Design review: a three-helix minibinder against a bacterial molybdopterin oxidoreductase

Target, molybdopterin oxidoreductase from Bacteria (possibly one domain of it): METKNMTCVVCPRGCALTVTVEDGKILSVTGNTCKRGAAYAEAELLRPERMLTSTVTVEDRRRMLAVRTRSAIPKDKIFDAMRVLYGTRVSAPVQIGDVIVADVCGTGVDVIASESLA
Starting binder: DKDREFIELAIIVLKNLLKYLDDKEDEGEMSEETKYLIKEMFRNVVEEVLEKSDDKKLKRLFIKMFRKFFKFLKKKATVKKMKKLLKSFIKKLQ

Predicted starting complex, target first:
């Protein structure tokens, strides 16, 4: 039996959650004030993947372009993906859905534009 | 060493958020699209720190910053005021 402490970041309460786990199974979640906190704990423990939302630099302009991963990527790839995107540059025009970085960090997942820029 | 990387990442994210906001209108309430983007970018950093840092003081600092940031987003926040908040976070991390 293992106790994990985590902070729910779904809302501004920032509930301190205590999660009891055994054999990869959640036995209890305490510290949550609503169902979203318990669901958050379950998702974090059972699915080691996250969506990544970020920005990339627009070449020859003083602005950023919103991007996101097409689907969730492994949590242990998030830091590396963030570093790749902060070094990534694109040129206008860009349309929503355009692939900005293919197969980010070897995940098999593309990073796409989440906004258009003329 | 590892904690310094998290601080450096956070500063980069905050600076990129400021740069993203520079292209937005300073007055009036931030758009829902802008609120979503900046919330998710900051959440990404906070989640990395909470998951991977062993420094309890660093974790508490990021939780405090996230709580303040998130409460501010729920209010009628302007781009100008959000930029001021983000600059204060950078100063605190430096």
């Amino acid at each position: 039996m293992e106790t994990k402490n985590m902070t729910c970041v779904v809302c501004p309460r920032g509930c301190a959650l205590t999660v009891t786990v055994e054999d990869g199974k959640i036995l209890s979640v305490t510290g949550n004030t609503c169902k979203r906190g318990a669901a958050y704990a379950e998702a974090e423990l059972l699915r080691p993947e996250r969506m990544l939302t970020s920005t990339v630099t627009v070449e020859d302009r003083r602005r950023m372009l919103a991007v996101r991963t097409r689907s969730a990527i492994p949590k242990d790839k998030i830091f590396d993906a963030m570093r790749v995107l902060y070094g990534t540059r694109v040129s206008a025009p860009v349309q929503i859905g355009d692939v900005i970085v293919a197969d980010v960090c070897g995940t098999g997942v593309d990073v796409i534009a989440s906004e258009s820029l003329a | 060493d590892k904690d310094r990387e998290f601080i450096e990442l956070a500063i980069i994210v905050l600076k990129n958020l400021l740069k993203y906001l520079d292209d937005k209108e300073d007055e009036g309430e931030m758009s829902e699209e802008t609120k979503y983007l900046i919330k998710e970018m900051f959440r990404n950093v906070v989640e990395e720190v909470l998951e991977k840092s062993d420094d309890k003081k660093l974790k508490r600092l990021f939780i405090k910053m996230f709580r303040k940031f998130f409460k501010f987003l729920k209010k009628k926040a302007t781009v100008k005021k959000m930029k001021k908040l983000l600059k204060s976070f950078i100063k605190k991390l430096q």

Every structure, contact and binding effect described here was computed, and none has been measured.

1. The first candidate carried two swaps on the starting design, which served as the baseline: N44F in the binder's helix 2 and F66M in helix 3. The predicted effect was negative, so the baseline stayed. Binder Asn44 had packed on the target's Leu52 and Met82, and its side chain had hydrogen-bonded to the backbone of target Thr53. Phe44 kept the packing and added Ile78, but the hydrogen bond was gone. Met66 still packed on target Val9, as Phe66 had. A likely reason is that phenylalanine cannot replace asparagine's hydrogen bond, though the pair was not separated.

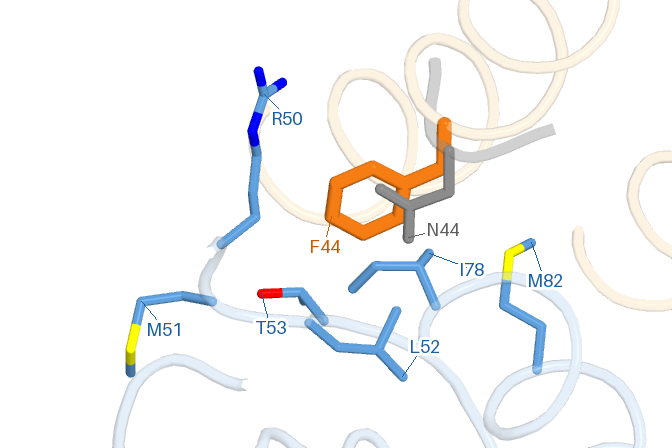
Close-up of N44F, with the old side chain gray, the new one orange and target residues Arg50, Met51, Leu52, Thr53, Ile78 and Met82 blue. Only one of the repeated predictions is pictured each time, with dashes for its possible hydrogen bonds; the discussion ignores those that don't recur across predictions.

2. The next candidate joined N16L in helix 1 to F70Y in helix 3. Its predicted effect was also negative, and the baseline was kept. Leu16 touched the same target residues as Asn16 had, Met64 and Tyr86. Binder Phe70 had packed on the target loop at Val10, Cys11 and Pro12, whereas Tyr70 reached only Cys11 and Pro12. Nearby, binder Arg67 lost its hydrogen bond to the backbone of target Gly14. Tyrosine's added hydroxyl may suit this mostly nonpolar spot less well than a plain ring, but N16L could have contributed too.

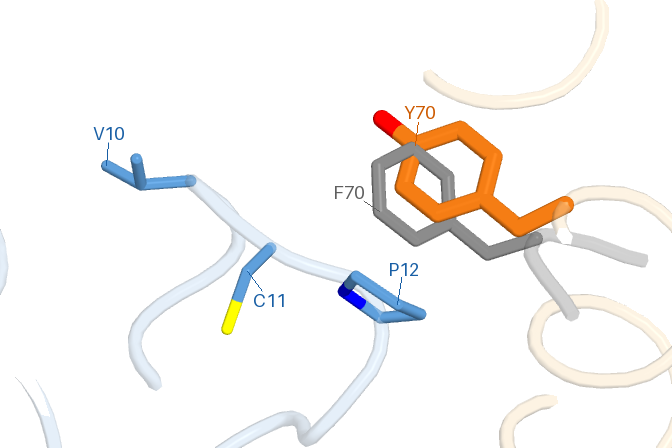
Close-up of F70Y beside target residues Val10, Cys11 and Pro12.

3. L9M/K19I changed two helix 1 positions. The predicted effect was positive, and this candidate became the new baseline. Met9 kept Leu9's packing on target Phe79, Met82 and Tyr86 and added Arg83. Lys19 had packed only on target Met64; Ile19 covered Arg62 and Arg63 as well. Binder Glu5 also gained a salt bridge, a pairing of opposite charges, with target Arg83. One inference is that removing a positive charge beside two target arginines helped, but the gain belongs to the pair.

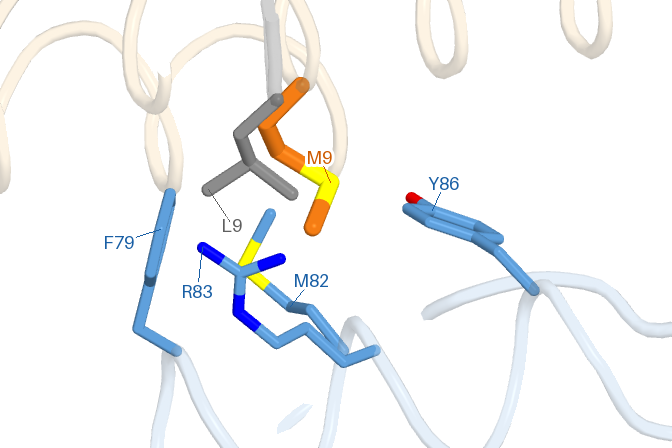
Close-up of L9M beside target residues Phe79, Met82, Arg83 and Tyr86.

4. E47Q in helix 2 and R67K in helix 3 came together in this candidate. The predicted effect was close to nil, and the baseline was unchanged. Glu47 had formed a salt bridge with target Arg50 and a hydrogen bond with target Tyr40, while sitting near the like charge of target Glu44. Gln47 kept the Tyr40 bond and hydrogen-bonded to Arg50 instead. Lys67 still bonded to the backbone of target Arg13. Losing both an attraction and a repulsion at position 47 may have roughly balanced out.

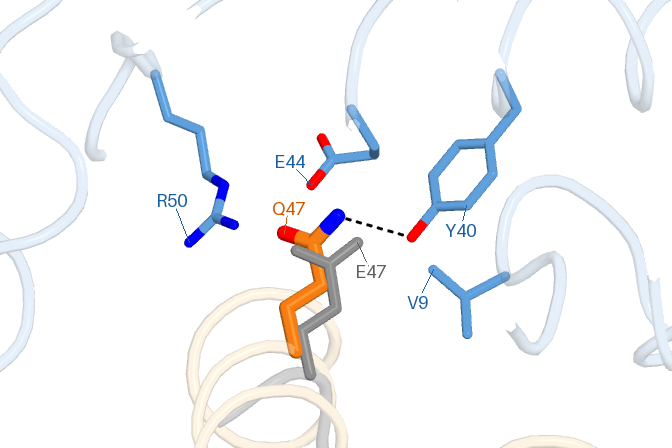
Close-up of E47Q beside target residues Val9, Tyr40, Glu44 and Arg50.

5. This candidate held three swaps: K24N in helix 1, L37I in helix 2 and K74L in helix 3. The predicted effect was strongly negative, and none was carried forward. Two positions looked better on paper: Asn24 hydrogen-bonded to target Arg63, where Lys24 had been a like charge, and Leu74 packed on target Pro12. Ile37, however, made only glancing contact with Thr53, Thr55 and Ala66, where Leu37 had packed on Thr55. Binder Leu50 also lost its contact with target Thr7. These changes seem too small to explain so large a drop.

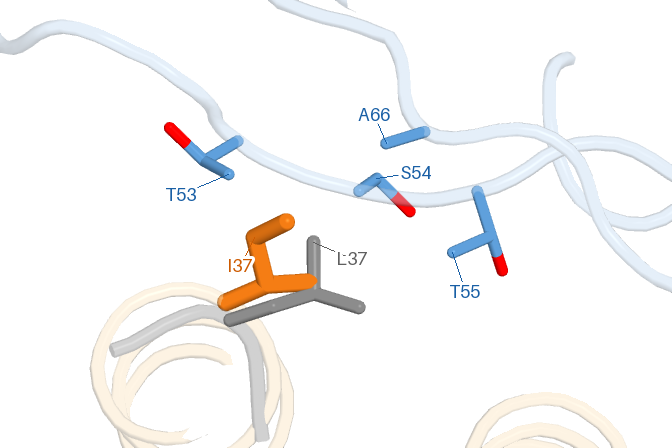
Close-up of L37I beside target residues Thr53, Ser54, Thr55 and Ala66.

6. E5W in helix 1 was combined with E40K and N44F in helix 2. The predicted effect was strongly negative, and the baseline held. The model could not place this binder on the target with any confidence, so the new side chains have no contacts worth reading. In the baseline, Glu5 had paired with target Arg83, Glu40 had packed on Thr53, and Asn44 had hydrogen-bonded to Arg50 and packed on Met82. Tryptophan carries no charge to pair with Arg83, which may be part of the loss; the share of each swap is unknown.

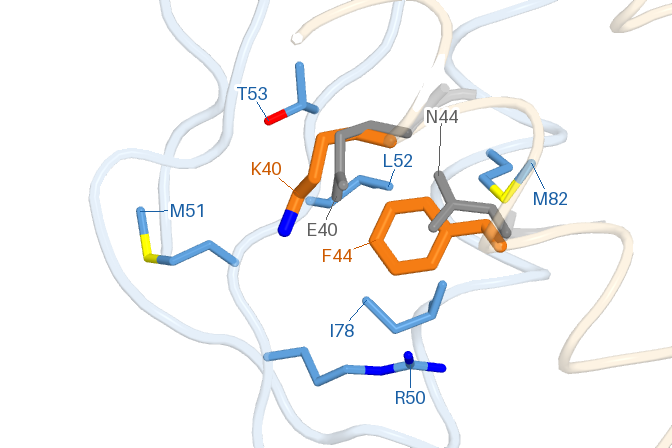
Close-up of N44F and E40K beside target residues Arg50, Met51, Leu52, Thr53, Ile78 and Met82.

7. Y20R in helix 1 and F66Y in helix 3 made up the next candidate. The predicted effect was neutral, so the baseline did not move. Tyr20 had packed on target Met64; Arg20 gave that up for a salt bridge with target Glu115. Tyr66 kept Phe66's packing on target Val9 and added a hydrogen bond to that residue's backbone. At position 20, the gain of a charge pair may have offset the lost packing.

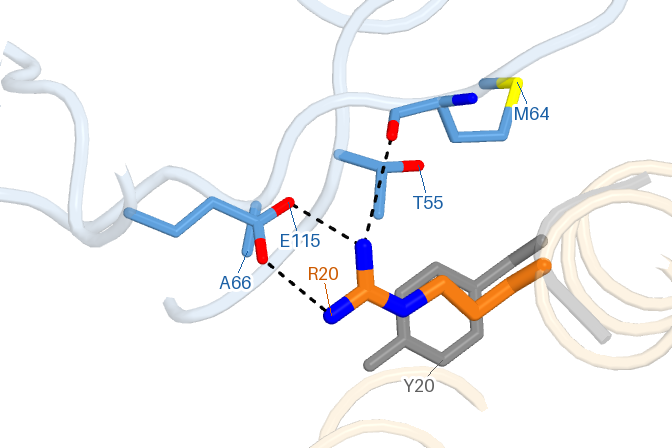
Close-up of Y20R beside target residues Thr55, Met64, Ala66 and Glu115.

8. I19N in helix 1, R43L in helix 2 and K74R in helix 3 were tried as a set. The predicted effect was negative, and the set was dropped. Ile19 had packed on target Arg62, Arg63 and Met64, but Asn19 reached only Met64. Leu43 still packed on target Val9 and no longer placed a like charge near Arg50, while position 74 kept its faint touch on Pro12. Asparagine is smaller and more polar than isoleucine, which may explain the lost coverage at 19, though three swaps were in play.

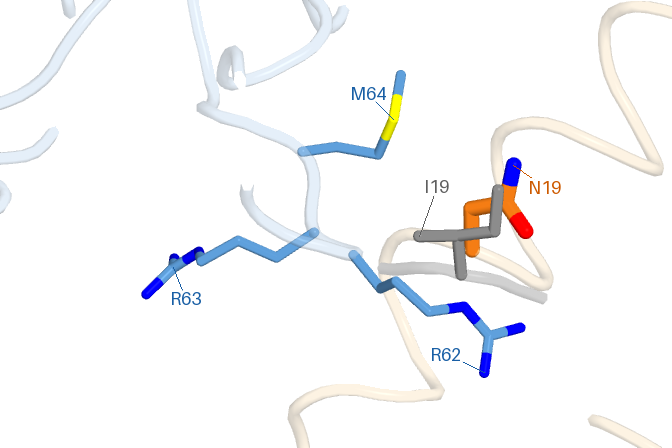
Close-up of I19N beside target residues Arg62, Arg63 and Met64.

9. F6L in helix 1, K52Y in helix 2 and F66H in helix 3 arrived together. The predicted effect was positive, and all three entered the new baseline. Leu6 still packed on target Phe79, and Tyr52 only grazed target Asp76, where Lys52 had made no steady contact. His66 packed on target Val9 and hydrogen-bonded to its backbone. Tyr66 had made that same bond in candidate 7 without a predicted gain, so the bond alone is not a sufficient explanation. The contacts do not show which swap mattered.

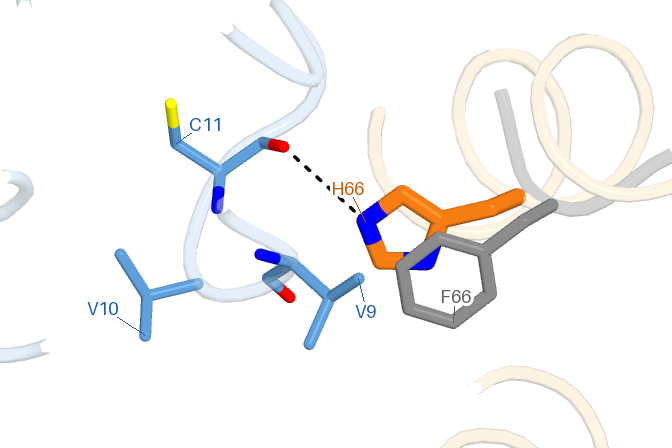
Close-up of F66H beside target residues Val9, Val10 and Cys11.

10. V13A in helix 1 was paired with E51D in helix 2. The predicted effect was positive, and the pair defined a new baseline. Ala13 made only light contact with target Tyr86, much as Val13 had with Met82. Asp51 formed a salt bridge with target Arg50, though it also sat near the like charge of Glu44; Glu51 had held no steady contact. Elsewhere, binder Tyr20 gained packing and a hydrogen bond at target Glu115. A smaller side chain at 13 may have eased the fit of helix 1, but neither swap was tested alone.

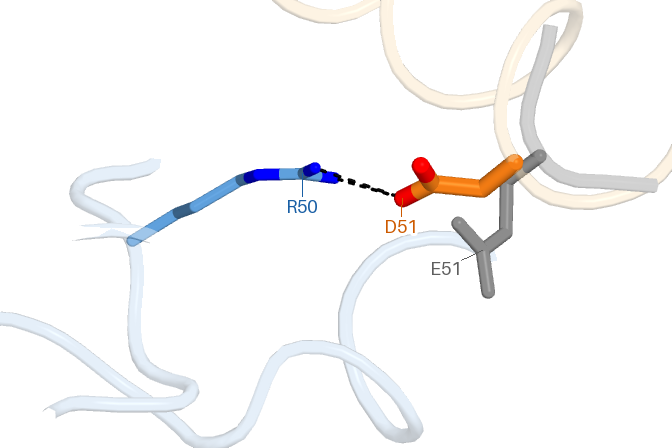
Close-up of E51D beside target residue Arg50.

11. Here K24Y in helix 1 joined M41E and D51A in helix 2. The predicted effect was about zero, and the baseline stayed in place. Met41 had packed on target Thr53, Ser54 and Thr55; Glu41 instead packed on and hydrogen-bonded to Ser54 and Tyr86. Ala51 lost the salt bridge with Arg50 along with the nearby like charge, and Tyr24 made no steady contact. The new polar contacts at 41 may have made up for losses elsewhere.

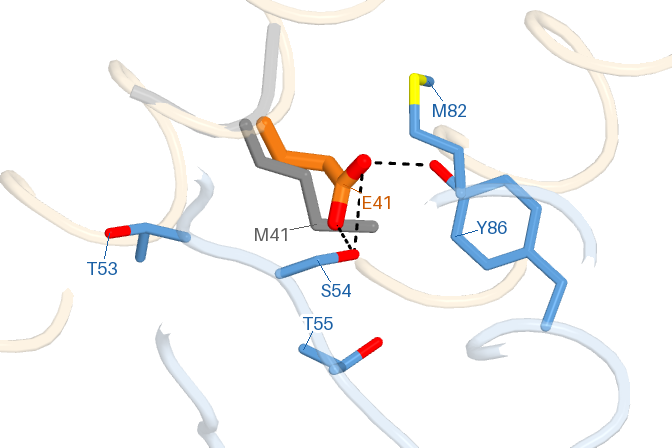
Close-up of M41E beside target residues Thr53, Ser54, Thr55, Met82 and Tyr86.

12. Y20F in helix 1 was tried with E47D and D51R in helix 2. No clear predicted effect emerged, positive or negative, and the baseline was retained. Phe20 kept the packing on target Met64 but lost Tyr20's contacts with Glu115, since it has no hydroxyl to hydrogen-bond. Asp47 kept the salt bridge with target Arg50 but not the bond to Tyr40. Arg51 moved away from that network to pack on target Lys75, a like charge. Why these losses cost so little in the prediction is not evident from the contacts.

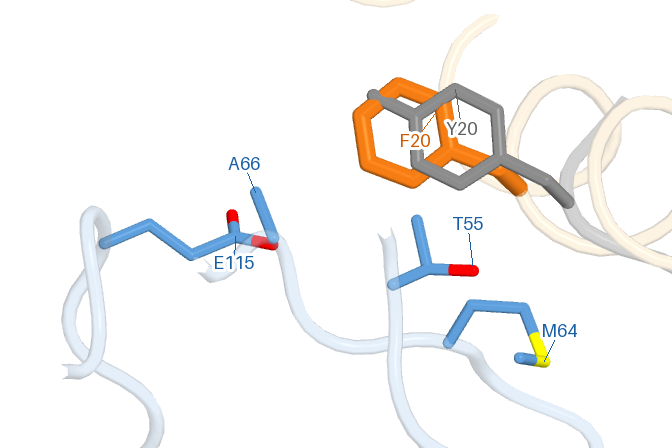
Close-up of Y20F beside target residues Thr55, Met64, Ala66 and Glu115.

13. D23S in helix 1 and R67K in helix 3 formed this candidate. The predicted effect was again negligible, leaving the baseline as it was. Asp23 had formed a salt bridge with target Arg63; Ser23 replaced it with a hydrogen bond and kept the packing. Lys67 packed on target Arg13 and Gly14 but lost Arg67's hydrogen bonds to their backbone. Binder Asp22 gained a salt bridge with target Arg62, which may have compensated for the charge removed at 23.

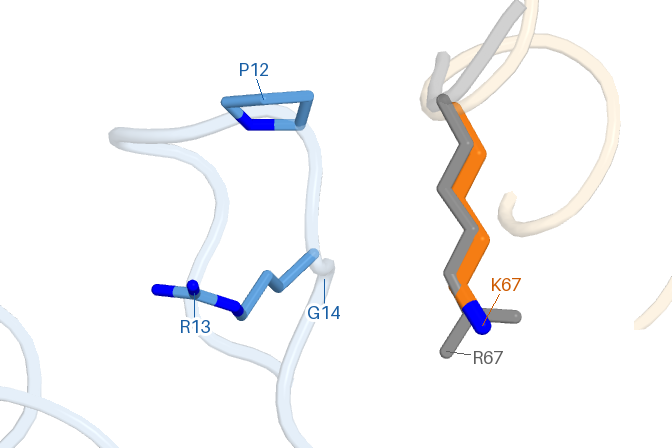
Close-up of R67K beside target residues Pro12, Arg13 and Gly14.

14. A13R in helix 1 was combined with E47Q in helix 2. The predicted effect was strongly negative, and the baseline stood. Arg13 packed on target Met82 and hydrogen-bonded to the backbone of Thr53, yet binder Met9 lost its contacts with Tyr86 and Leu37 lost Thr55. Gln47 kept only packing on target Arg50. Because E47Q had been nearly neutral in candidate 4, the bulk of arginine at 13 is the likelier problem, though the two backgrounds differed.

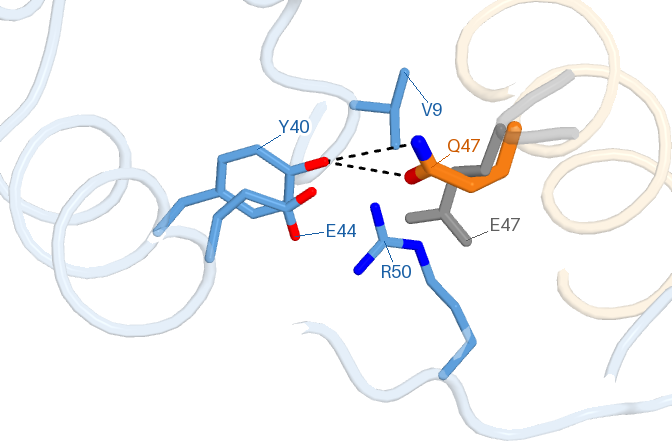
Close-up of E47Q beside target residues Val9, Tyr40, Glu44 and Arg50.

15. L6F and I12L in helix 1 came with E47I in helix 2. The predicted effect was negative, and nothing was carried forward. Phe6 and Leu12 held the same target contacts as before, Phe79 and Tyr86 respectively. Ile47 still packed on target Arg50 but lost the salt bridge, the hydrogen bond to Tyr40 and the packing on Val9. An uncharged, nonpolar side chain cannot pair with arginine, which may account for some of the drop.

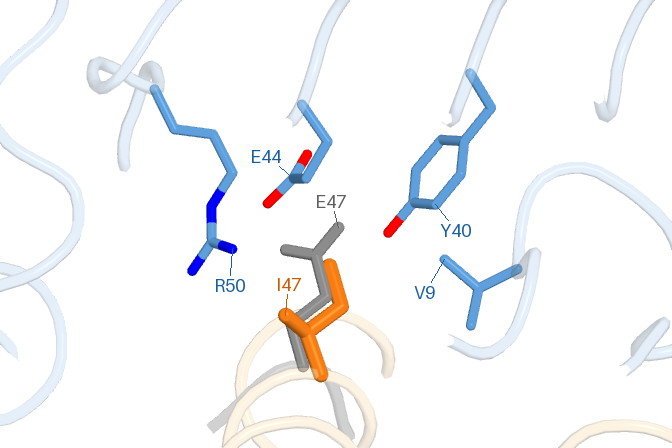
Close-up of E47I beside target residues Val9, Tyr40, Glu44 and Arg50.

16. N16R in helix 1 and F70L in helix 3 were paired. The predicted effect was essentially flat, and the baseline was not replaced. Asn16 had packed on target Met64; Arg16 also packed on Tyr86 and hydrogen-bonded to Thr55 and to the backbone of both Thr55 and Tyr86. Leu70 matched Phe70's packing on Cys11 and Pro12. Binder Met9 lost its contacts with Tyr86, and this may have cancelled what Arg16 gained.

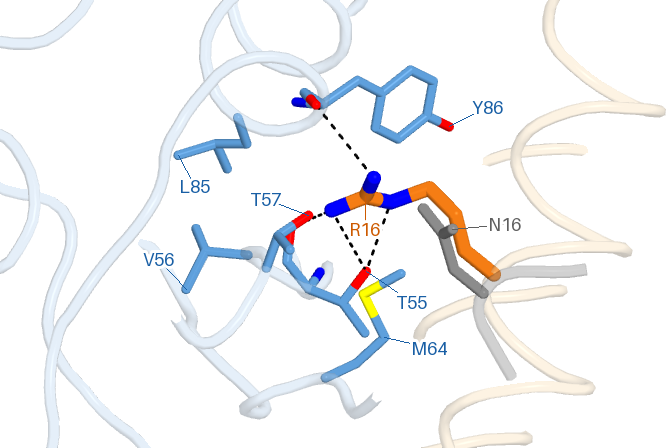
Close-up of N16R beside target residues Thr55, Val56, Thr57, Met64, Leu85 and Tyr86.

The overall best was candidate 10, which joined F6L, L9M, V13A, K19I, E51D, K52Y and F66H. Its predicted binding was far better than that of the starting design.

Final binder: DKDRELIEMAIIALKNLLIYLDDKEDEGEMSEETKYLIKEMFRNVVEEVLDYSDDKKLKRLFIKMHRKFFKFLKKKATVKKMKKLLKSFIKKLQ

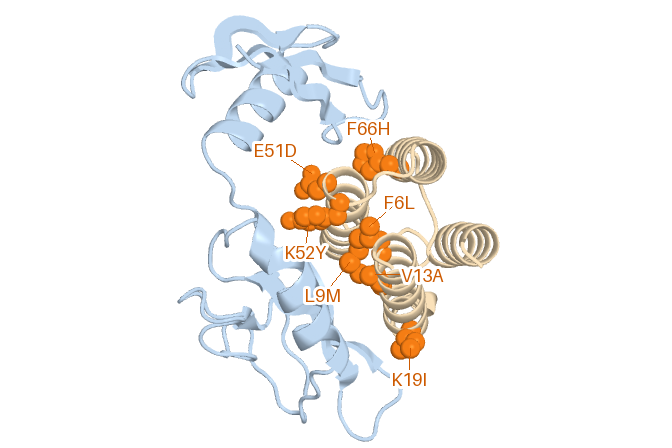
The whole final complex, with the target pale blue, the binder pale orange and the side chains that differ from the start shown as orange spheres.

For this target, the predictions favor a binder whose helix 1 offers nonpolar side chains at 6, 9 and 12 to target Phe79, Met82 and Tyr86. Position 13 seems to want something small: alanine came with a gain, arginine with a large loss. Position 19 favors a nonpolar side chain such as isoleucine over lysine or asparagine beside Arg62, Arg63 and Met64. Position 20 looks tolerant, with tyrosine, phenylalanine and arginine predicted to be similar.

In helix 2, leucine at 37 and asparagine at 44 are the safer choices; phenylalanine at 44 appeared in two losing candidates. An acid at 47 suits target Arg50. Aspartate there was tolerated, glutamine gave mixed results and isoleucine came with a loss. Position 51 is less demanding, since alanine and arginine did about as well as aspartate.

In helix 3, position 66 packs on target Val9, and histidine is the predicted favorite, without a clear reason. Arginine or lysine serves at 67, and phenylalanine or leucine at 70. The main things to avoid are bulk at 13, polar or positive side chains at 19, and loss of the acid at 47. Since every candidate combined swaps, these remain leanings, best checked one swap at a time.